Minibinder design against UDP-N-acetylmuramoyl-L-alanyl-D-glutamate--2,6-diaminopimelate ligase

Target, the Eubacteriales enzyme or possibly one domain of it: MELVPISKKFTILLDYAHNEVSTESLLTTLRAYKPHRLVVVFGCGGNRSKLRRYGMGEICAKMADFSILTEDNNRFEKVEDILADIRVGMNKGNPDAKFVEIPDRLDALHYAVDHAQEGDLIAVIGKGHETYRDREGVKTPFLERELLEEYAQQIGLE

Starting binder, 91 residues: SRFLEKAERFVEMLEKMGFPPEVTLYILLLFRRIQQLKKRIKEGDANREAIERELQRAKRKLRMVLKKAKKEAGSSSTVSVDDLIRFAEDN

The predicted pose of the binder on its target:
Amino acid sequence: MELVPISKKFTILLDYAHNEVSTESLLTTLRAYKPHRLVVVFGCGGNRSKLRRYGMGEICAKMADFSILTEDNNRFEKVEDILADIRVGMNKGNPDAKFVEIPDRLDALHYAVDHAQEGDLIAVIGKGHETYRDREGVKTPFLERELLEEYAQQIGLE
Amino acid sequence: SRFLEKAERFVEMLEKMGFPPEVTLYILLLFRRIQQLKKRIKEGDANREAIERELQRAKRKLRMVLKKAKKEAGSSSTVSVDDLIRFAEDN
Repeated sequence: MELVPISKKFTILLDYAHNEVSTESLLTTLRAYKPHRLVVVFGCGGNRSKLRRYGMGEICAKMADFSILTEDNNRFEKVEDILADIRVGMNKGNPDAKFVEIPDRLDALHYAVDHAQEGDLIAVIGKGHETYRDREGVKTPFLERELLEEYAQQIGLE
Repeated sequence: SRFLEKAERFVEMLEKMGFPPEVTLYILLLFRRIQQLKKRIKEGDANREAIERELQRAKRKLRMVLKKAKKEAGSSSTVSVDDLIRFAEDN
């Protein structure tokens, strides 16, 4: 877990939580902090069990006030198919869950920052300190802390 | 859940300390780590000795962070560092 102090108005953190159990534990802890909103940015890996997708969607739908569904390591699977599976879990967990789907993870990070409200707590989960994203077996640099810091500077956040 | 109730009570104790919000959140996440490690020991995880070492390290870190934060917040606190550590260790 890592705090990314890019704003005085809201809080954003990075965590490795990437399954139902670890995500439930994290979100339970963060709800005890009583943020204005608990916002979760997450995806699931491609070419991996669909059960995780259903479980992740279900728990985030129940416990987050707003979710941003995006890619993680797609590998050889289409992100749209992964998101569709997560959506099934979202609808099962809370038919009224509020979420958006943003396939490109950089765009998802920018969206989270752009739409943050005062007192929000934004948890970006799944990658933690990973330095890559995997698309079609190709790993490219993707350091979420640096990307968030760069964006905050670009838009004059604070 | 019972963890949520425990975490909420821990947050209430922390709020009395007057820490900056980011410090409070960091301490709360250390509290979560301690609870996770305690649960693994209670459930008989095969790596008990390694988990116990991690637990002791996490407790030491919590104490160090709490002492530093209390010193920086001044003497207005009504809850002691020892009270917070005991709460995190209990159950």

The site is a helical stretch of the target from Val21 to Tyr33, beside strand residues Thr11, Leu13 and Leu121 and loop residues Met1, Leu3 and Lys34. The binder meets it with its first two helices. All structures and outcomes here are computed predictions, plausible but untested by experiment. Each candidate is made from and compared with the template, the best design so far.

The first candidate has leucine in place of Glu22, a second-helix residue that grazes target Leu3. It ranks better and becomes the template. The leucine rests against target Thr11, and a nonpolar side chain probably suits this edge of the site better than a charged one.

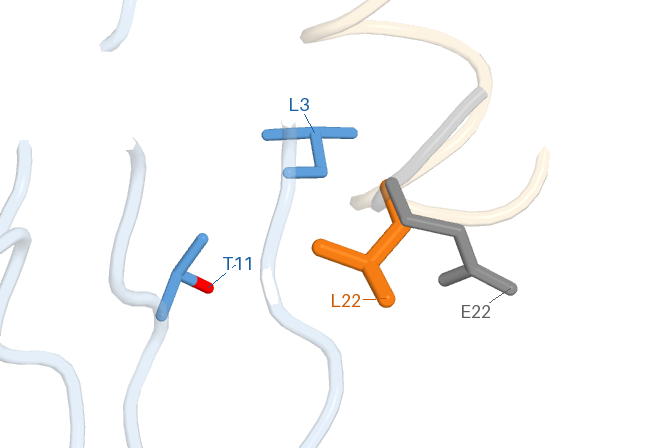
Leucine in place of Glu22 near target Leu3 and Thr11, with the old side chain gray, the new one orange and target residues blue. In every panel, a dashed line is a polar contact in that particular model; some don't hold up in repeat predictions, and the text doesn't count them.

Next come leucine in place of Tyr26, glutamate in place of Leu29 and isoleucine in place of Arg32, all in the second helix. Tyr26 lies against target Met1 and Leu3, and Leu29 against Met1. Arg32 forms a salt bridge with target Asp15, hydrogen-bonds to Ser25 and the Ser22 backbone, and contacts Leu26 and Thr29. The candidate ranks far worse, with no reliable binding mode predicted. Charge against nonpolar Met1 and the loss of arginine's polar bonds are both possible causes.

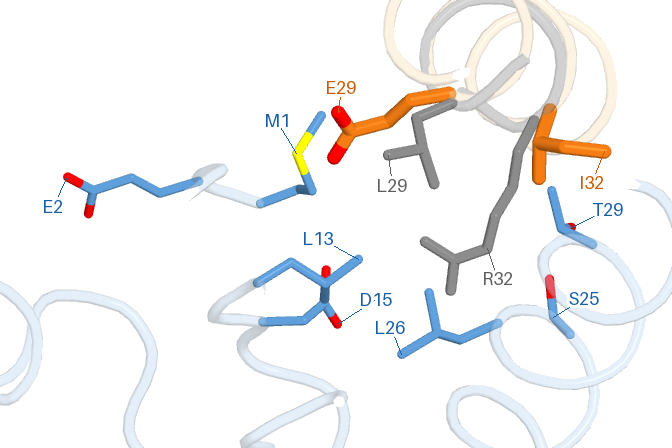
Isoleucine in place of Arg32 and glutamate in place of Leu29, overlaid on the template's pose near target Met1, Asp15, Ser25 and Thr29.

Another candidate combines valine in place of Pro21, tyrosine in place of Leu28 and leucine in place of Arg32. In the template, Pro21 makes a backbone hydrogen bond to target Tyr33, Leu28 sits against target Thr29 and Tyr33, and Arg32 holds its polar network. This ranks far worse, and its placement is uncertain. Tyrosine may be too bulky here, though the mutations cannot be judged separately.

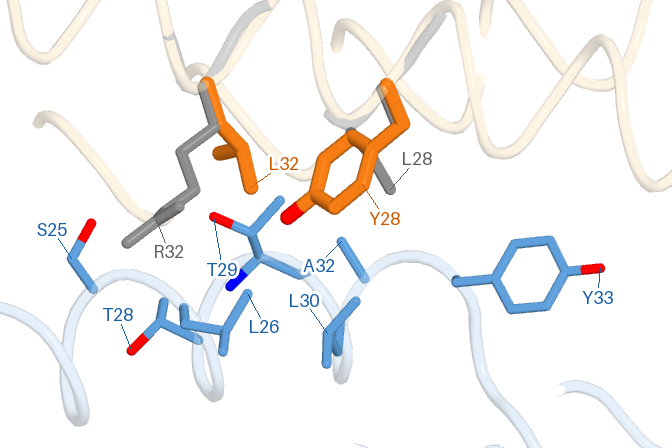
Leucine in place of Arg32 and tyrosine in place of Leu28, overlaid on the template's pose near target Ser25, Thr29 and Tyr33.

Tyrosine in place of Leu28 returns, with asparagine in place of Phe3 and serine in place of Ala7 in the first helix. Phe3 covers target Thr28 and Thr29, while Ala7 brushes target Ala32. The result ranks far worse, without a dependable pose. The tyrosine is again a suspect, but so is making the first helix's contact face more polar.

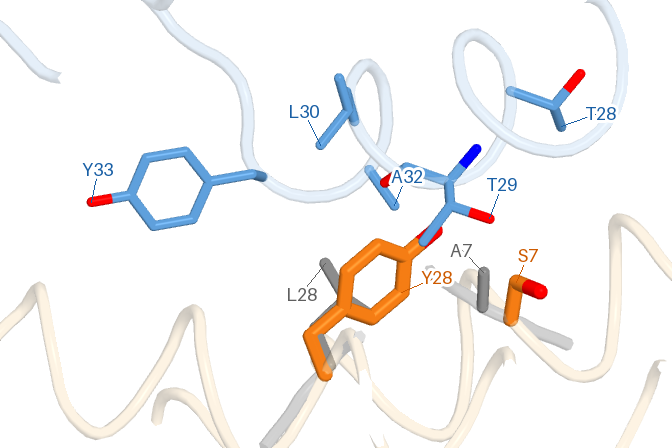
Tyrosine in place of Leu28 and serine in place of Ala7, overlaid on the template's pose near target Thr29, Ala32 and Tyr33.

Threonine in place of Arg32 alone changes the side chain that reaches target Asp15, Ser22 and Ser25. It ranks worse. Threonine touches and hydrogen-bonds to target Thr29 but loses arginine's other partners, probably because it is too short. Binder Phe3 also loses target Thr29, and binder Tyr26 loses Met1.

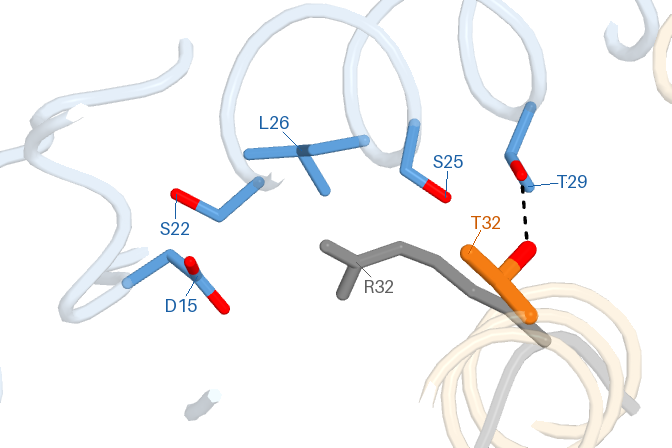
Threonine in place of Arg32, with target Asp15, Ser22, Ser25, Leu26 and Thr29.

Histidine in place of Arg32 puts a ring into the same polar network. This candidate ranks far better and is the new template. Histidine hydrogen-bonds to target Thr29 and fits against Met1, Ser25, Leu26 and Thr29, so the Asp15 salt bridge proves dispensable. The ring seems to pair a threonine-like hydrogen bond with much broader packing. Elsewhere, binder Leu4 gains target Arg31, Leu25 gains target Thr11 and Leu29 gains target Leu3, while binder Leu22 leaves Thr11 and Tyr26 leaves Met1.

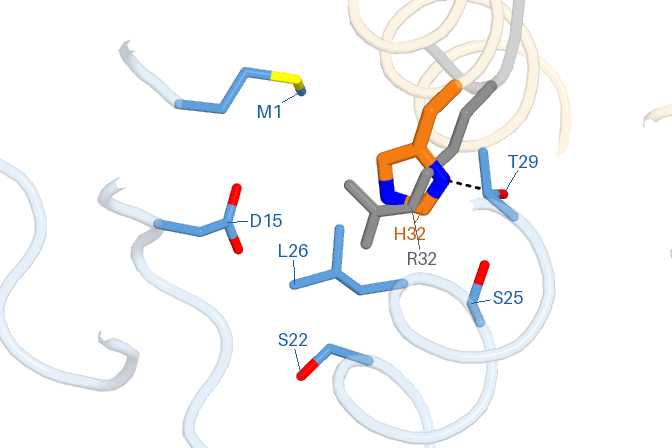
Histidine in place of Arg32, with target Met1, Asp15, Ser25, Leu26 and Thr29.

The next candidate carries leucine in place of Phe3, methionine in place of Gln36 and glutamate in place of Arg57. Phe3 contacts target Thr28 and Thr29, second-helix Gln36 hydrogen-bonds to target Ser25, and third-helix Arg57 has no stable partner on the target. It ranks better, and all three mutations enter the template. The new leucine lies on target Ser25 and Thr28, the methionine on Ser25, and the glutamate stays clear, while binder Leu4 loses Thr28. Nonpolar packing around Ser25 may explain the gain, but no single mutation can be credited.

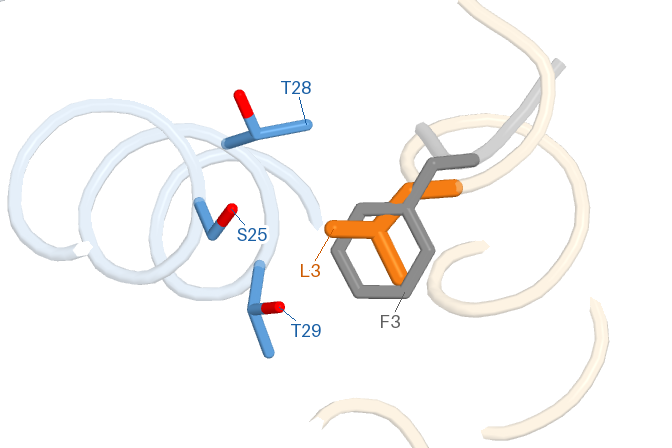
Leucine in place of Phe3, with target Ser25, Thr28 and Thr29.

Phenylalanine in place of Val11 enlarges a first-helix residue that rests on target Ala32. The candidate ranks worse, even though the ring keeps Ala32 and adds target Tyr33. Binder Leu4 shifts from target Arg31 to Thr28, suggesting that the extra bulk nudges the helix out of position.

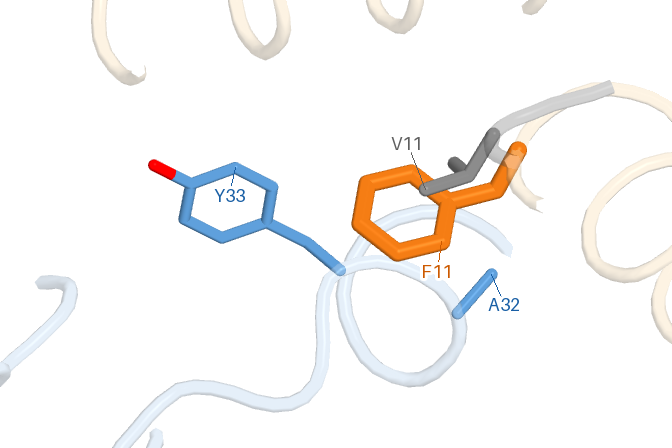
Phenylalanine in place of Val11, with target Ala32 and Tyr33.

Phenylalanine in place of Val11 is then joined by arginine in place of Tyr26 and glutamine in place of Asn91. Val11 touches target Ala32, Tyr26 touches target Leu3, and terminal Asn91 has no lasting contact. This too ranks worse. Arginine keeps target Leu3 and glutamine stays free, while the ring again reaches Tyr33 and binder Leu4 shifts as before. Phenylalanine is the likely cause.

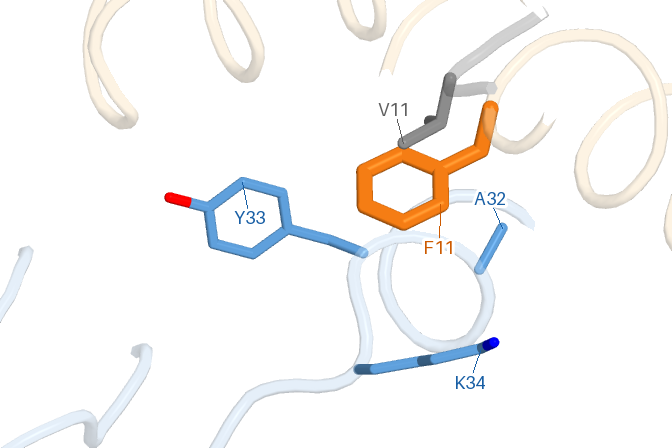
Phenylalanine in place of Val11, with target Ala32, Tyr33 and Lys34.

A further candidate has methionine in place of Glu8, lysine in place of Leu28 and arginine in place of Lys39. First-helix Glu8 contacts target Ala32, Leu28 lies against target Thr29 and Tyr33, and second-helix Lys39 skims target Val21 and Ser25. It ranks far worse, and no trustworthy complex emerges. Burying lysine's charge could be costly, although the other mutations may contribute.

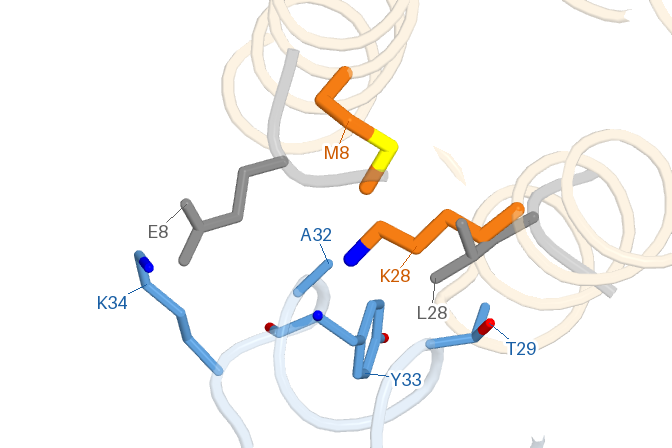
Lysine in place of Leu28 and methionine in place of Glu8, overlaid on the template's pose near target Thr29, Ala32 and Tyr33.

Alanine in place of Ser75 alters a loop residue with no regular target contact. The ranking is about the same, and the template stays. Alanine also remains off the interface, which probably explains the indifference.

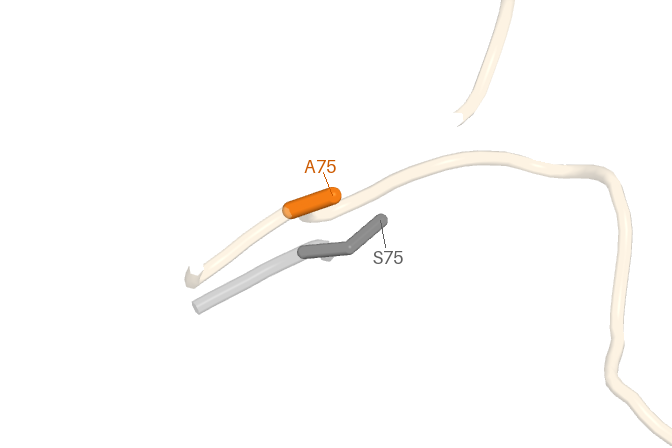
Alanine in place of Ser75, with no target residue close enough to draw.

The following candidate brings proline in place of Ala7, valine in place of Pro21 and methionine in place of Leu25. Ala7 lightly touches target Thr29 and Ala32, Pro21 bonds through the backbone to Tyr33, and second-helix Leu25 nestles among target Leu3, Thr11, Tyr33 and Leu121. It ranks far worse, with no clear docking position. Proline may strain the first helix, or the other mutations may disturb the fit around Tyr33.

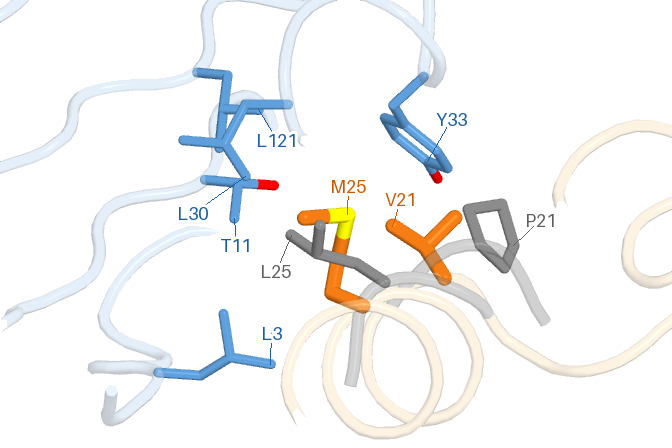
Methionine in place of Leu25 and valine in place of Pro21, overlaid on the template's pose near target Leu3, Thr11, Tyr33 and Leu121.

Glutamine in place of Lys38 removes a charge from a second-helix position that does not steadily touch the target. The candidate ranks about level with the template and is not kept. Glutamine finds no partner either.

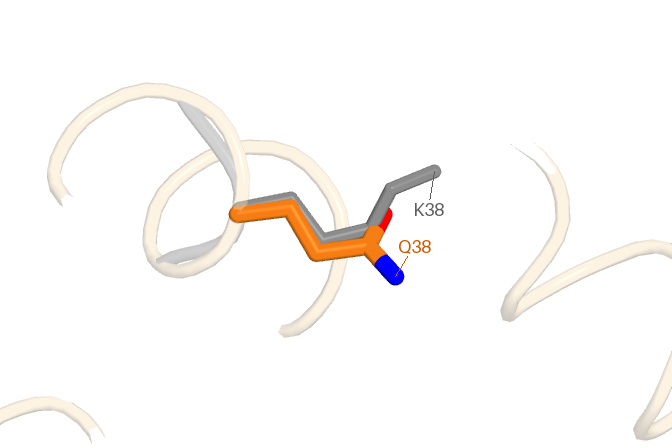
Glutamine in place of Lys38, with no target residue in range.

Asparagine in place of Glu43 changes another noncontacting residue farther along that helix. The ranking hardly moves, and the template is retained. Asparagine likewise stays off the target, so this charge appears unimportant.

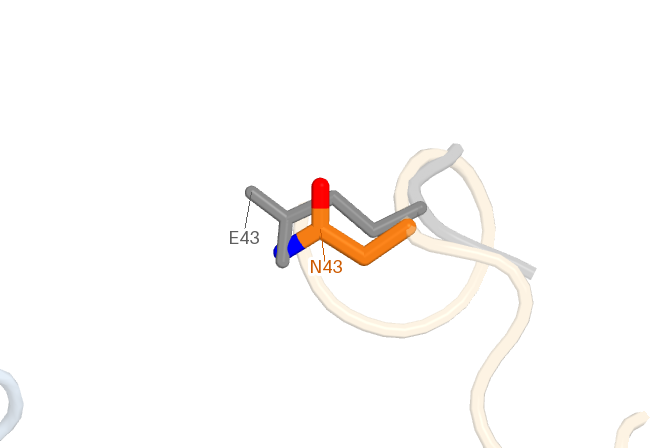
Asparagine in place of Glu43, with no target residue nearby.

Next are phenylalanine in place of Ala7, aspartate in place of Glu8 and leucine in place of His32. Ala7 grazes target Thr29 and Ala32, Glu8 touches Ala32, and His32 sits among target Met1, Ser25, Leu26 and Thr29. The combination ranks far worse and yields no convincing pose. Leucine cannot make histidine's hydrogen bond to Thr29, and phenylalanine may crowd the target helix, but neither effect is isolated.

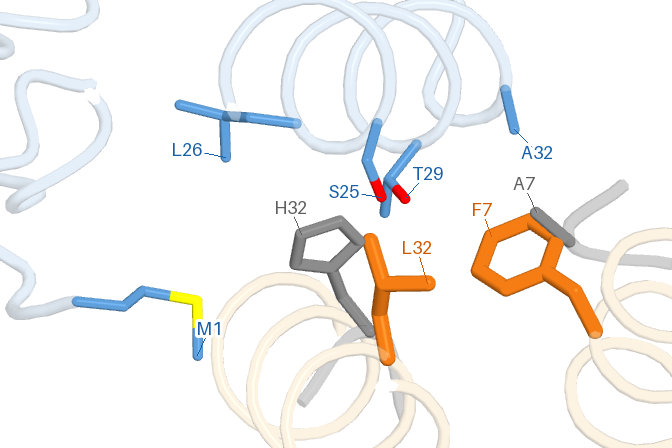
Leucine in place of His32 and phenylalanine in place of Ala7, overlaid on the template's pose near target Met1, Ser25, Thr29 and Ala32.

Another candidate has phenylalanine in place of Leu3, proline in place of Ala7 and valine in place of Arg33. Binder Leu3 contacts target Ser25 and Thr28, Ala7 brushes Thr29 and Ala32, and second-helix Arg33 just reaches Met1. It ranks worse. Phenylalanine moves to target Thr29, proline presses on Thr28, Thr29 and Ala32, and valine meets Met1. Binder Leu4 loses target Arg31 and binder Leu25 loses target Leu3, perhaps reflecting a distorted first helix. The complex still forms in the model, so this proline alone probably does not explain the earlier loss of a pose.

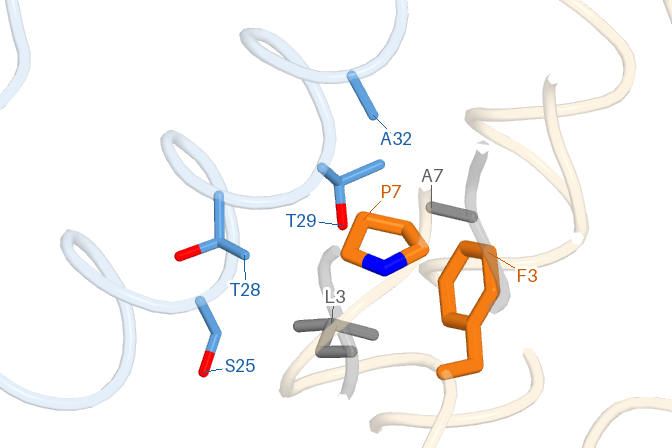
Proline in place of Ala7 and phenylalanine in place of Leu3, with target Ser25, Thr28, Thr29 and Ala32.

Alanine in place of Leu4 comes with glutamate in place of Lys16 and lysine in place of Arg33. Leu4 lies against target Arg31 and Ala32, first-helix Lys16 has no steady contact, and Arg33 skims Met1. The candidate ranks about the same and is set aside. Alanine only grazes target Thr28, glutamate stays free and lysine skims Met1. Leu4's packing therefore seems to matter little, unless the other mutations compensate.

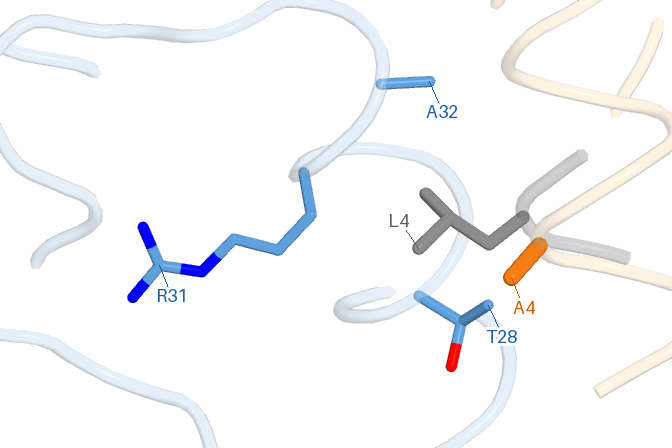
Alanine in place of Leu4, with target Thr28, Arg31 and Ala32.

Arginine in place of Tyr26, now alone, replaces a ring that leans on target Leu3. It ranks roughly even with the template, which stands. Arginine keeps that contact, presumably through its nonpolar stem, though binder Leu29 loses target Leu13. This supports phenylalanine as the cause of the drop when the two appear together.

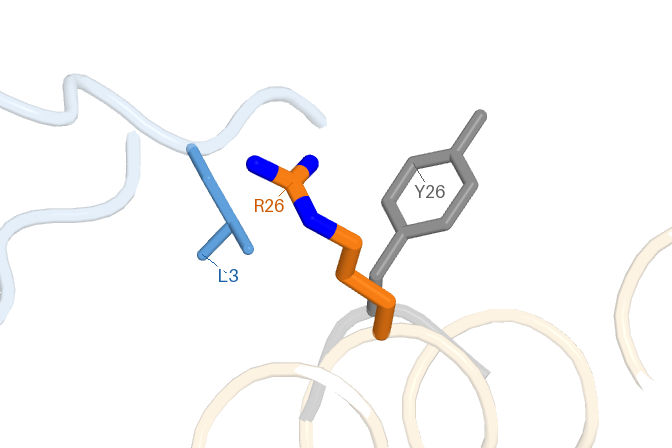
Arginine in place of Tyr26, with target Leu3.

The best design overall has leucine in place of Phe3, leucine in place of Glu22, histidine in place of Arg32, methionine in place of Gln36 and glutamate in place of Arg57. It ranks far better than the start, and its interface is predicted with confidence.

Its sequence: SRLLEKAERFVEMLEKMGFPPLVTLYILLLFHRIQMLKKRIKEGDANREAIERELQEAKRKLRMVLKKAKKEAGSSSTVSVDDLIRFAEDN

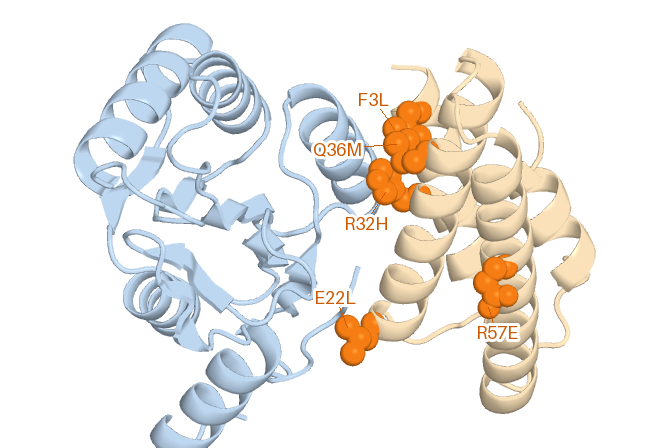
The whole final complex, with the target pale blue, the binder pale orange and side chains that differ from the start as orange spheres.

The predictions favor a largely nonpolar face with a compact polar ring at binder position 32, where histidine packs broadly and hydrogen-bonds to target Thr29. Binder Leu22, Leu25 and Leu29 cover the patch formed by target Met1, Leu3, Thr11, Leu13 and Leu121, while binder Leu28 and the Pro21 backbone engage target Tyr33. Leucine at binder position 3 and methionine at 36 are favored as part of a set, both lying against target Ser25. Binder position 26 accepts tyrosine or arginine, and single mutations away from the interface make little difference.

The predictions disfavor phenylalanine at binder position 11 and threonine at 32. With less certainty, since these mutations appear only in combinations, they also argue against leucine or isoleucine at 32, tyrosine or lysine at 28, glutamate at 29, and replacing Ala7, Pro21 or Leu25 in the binder.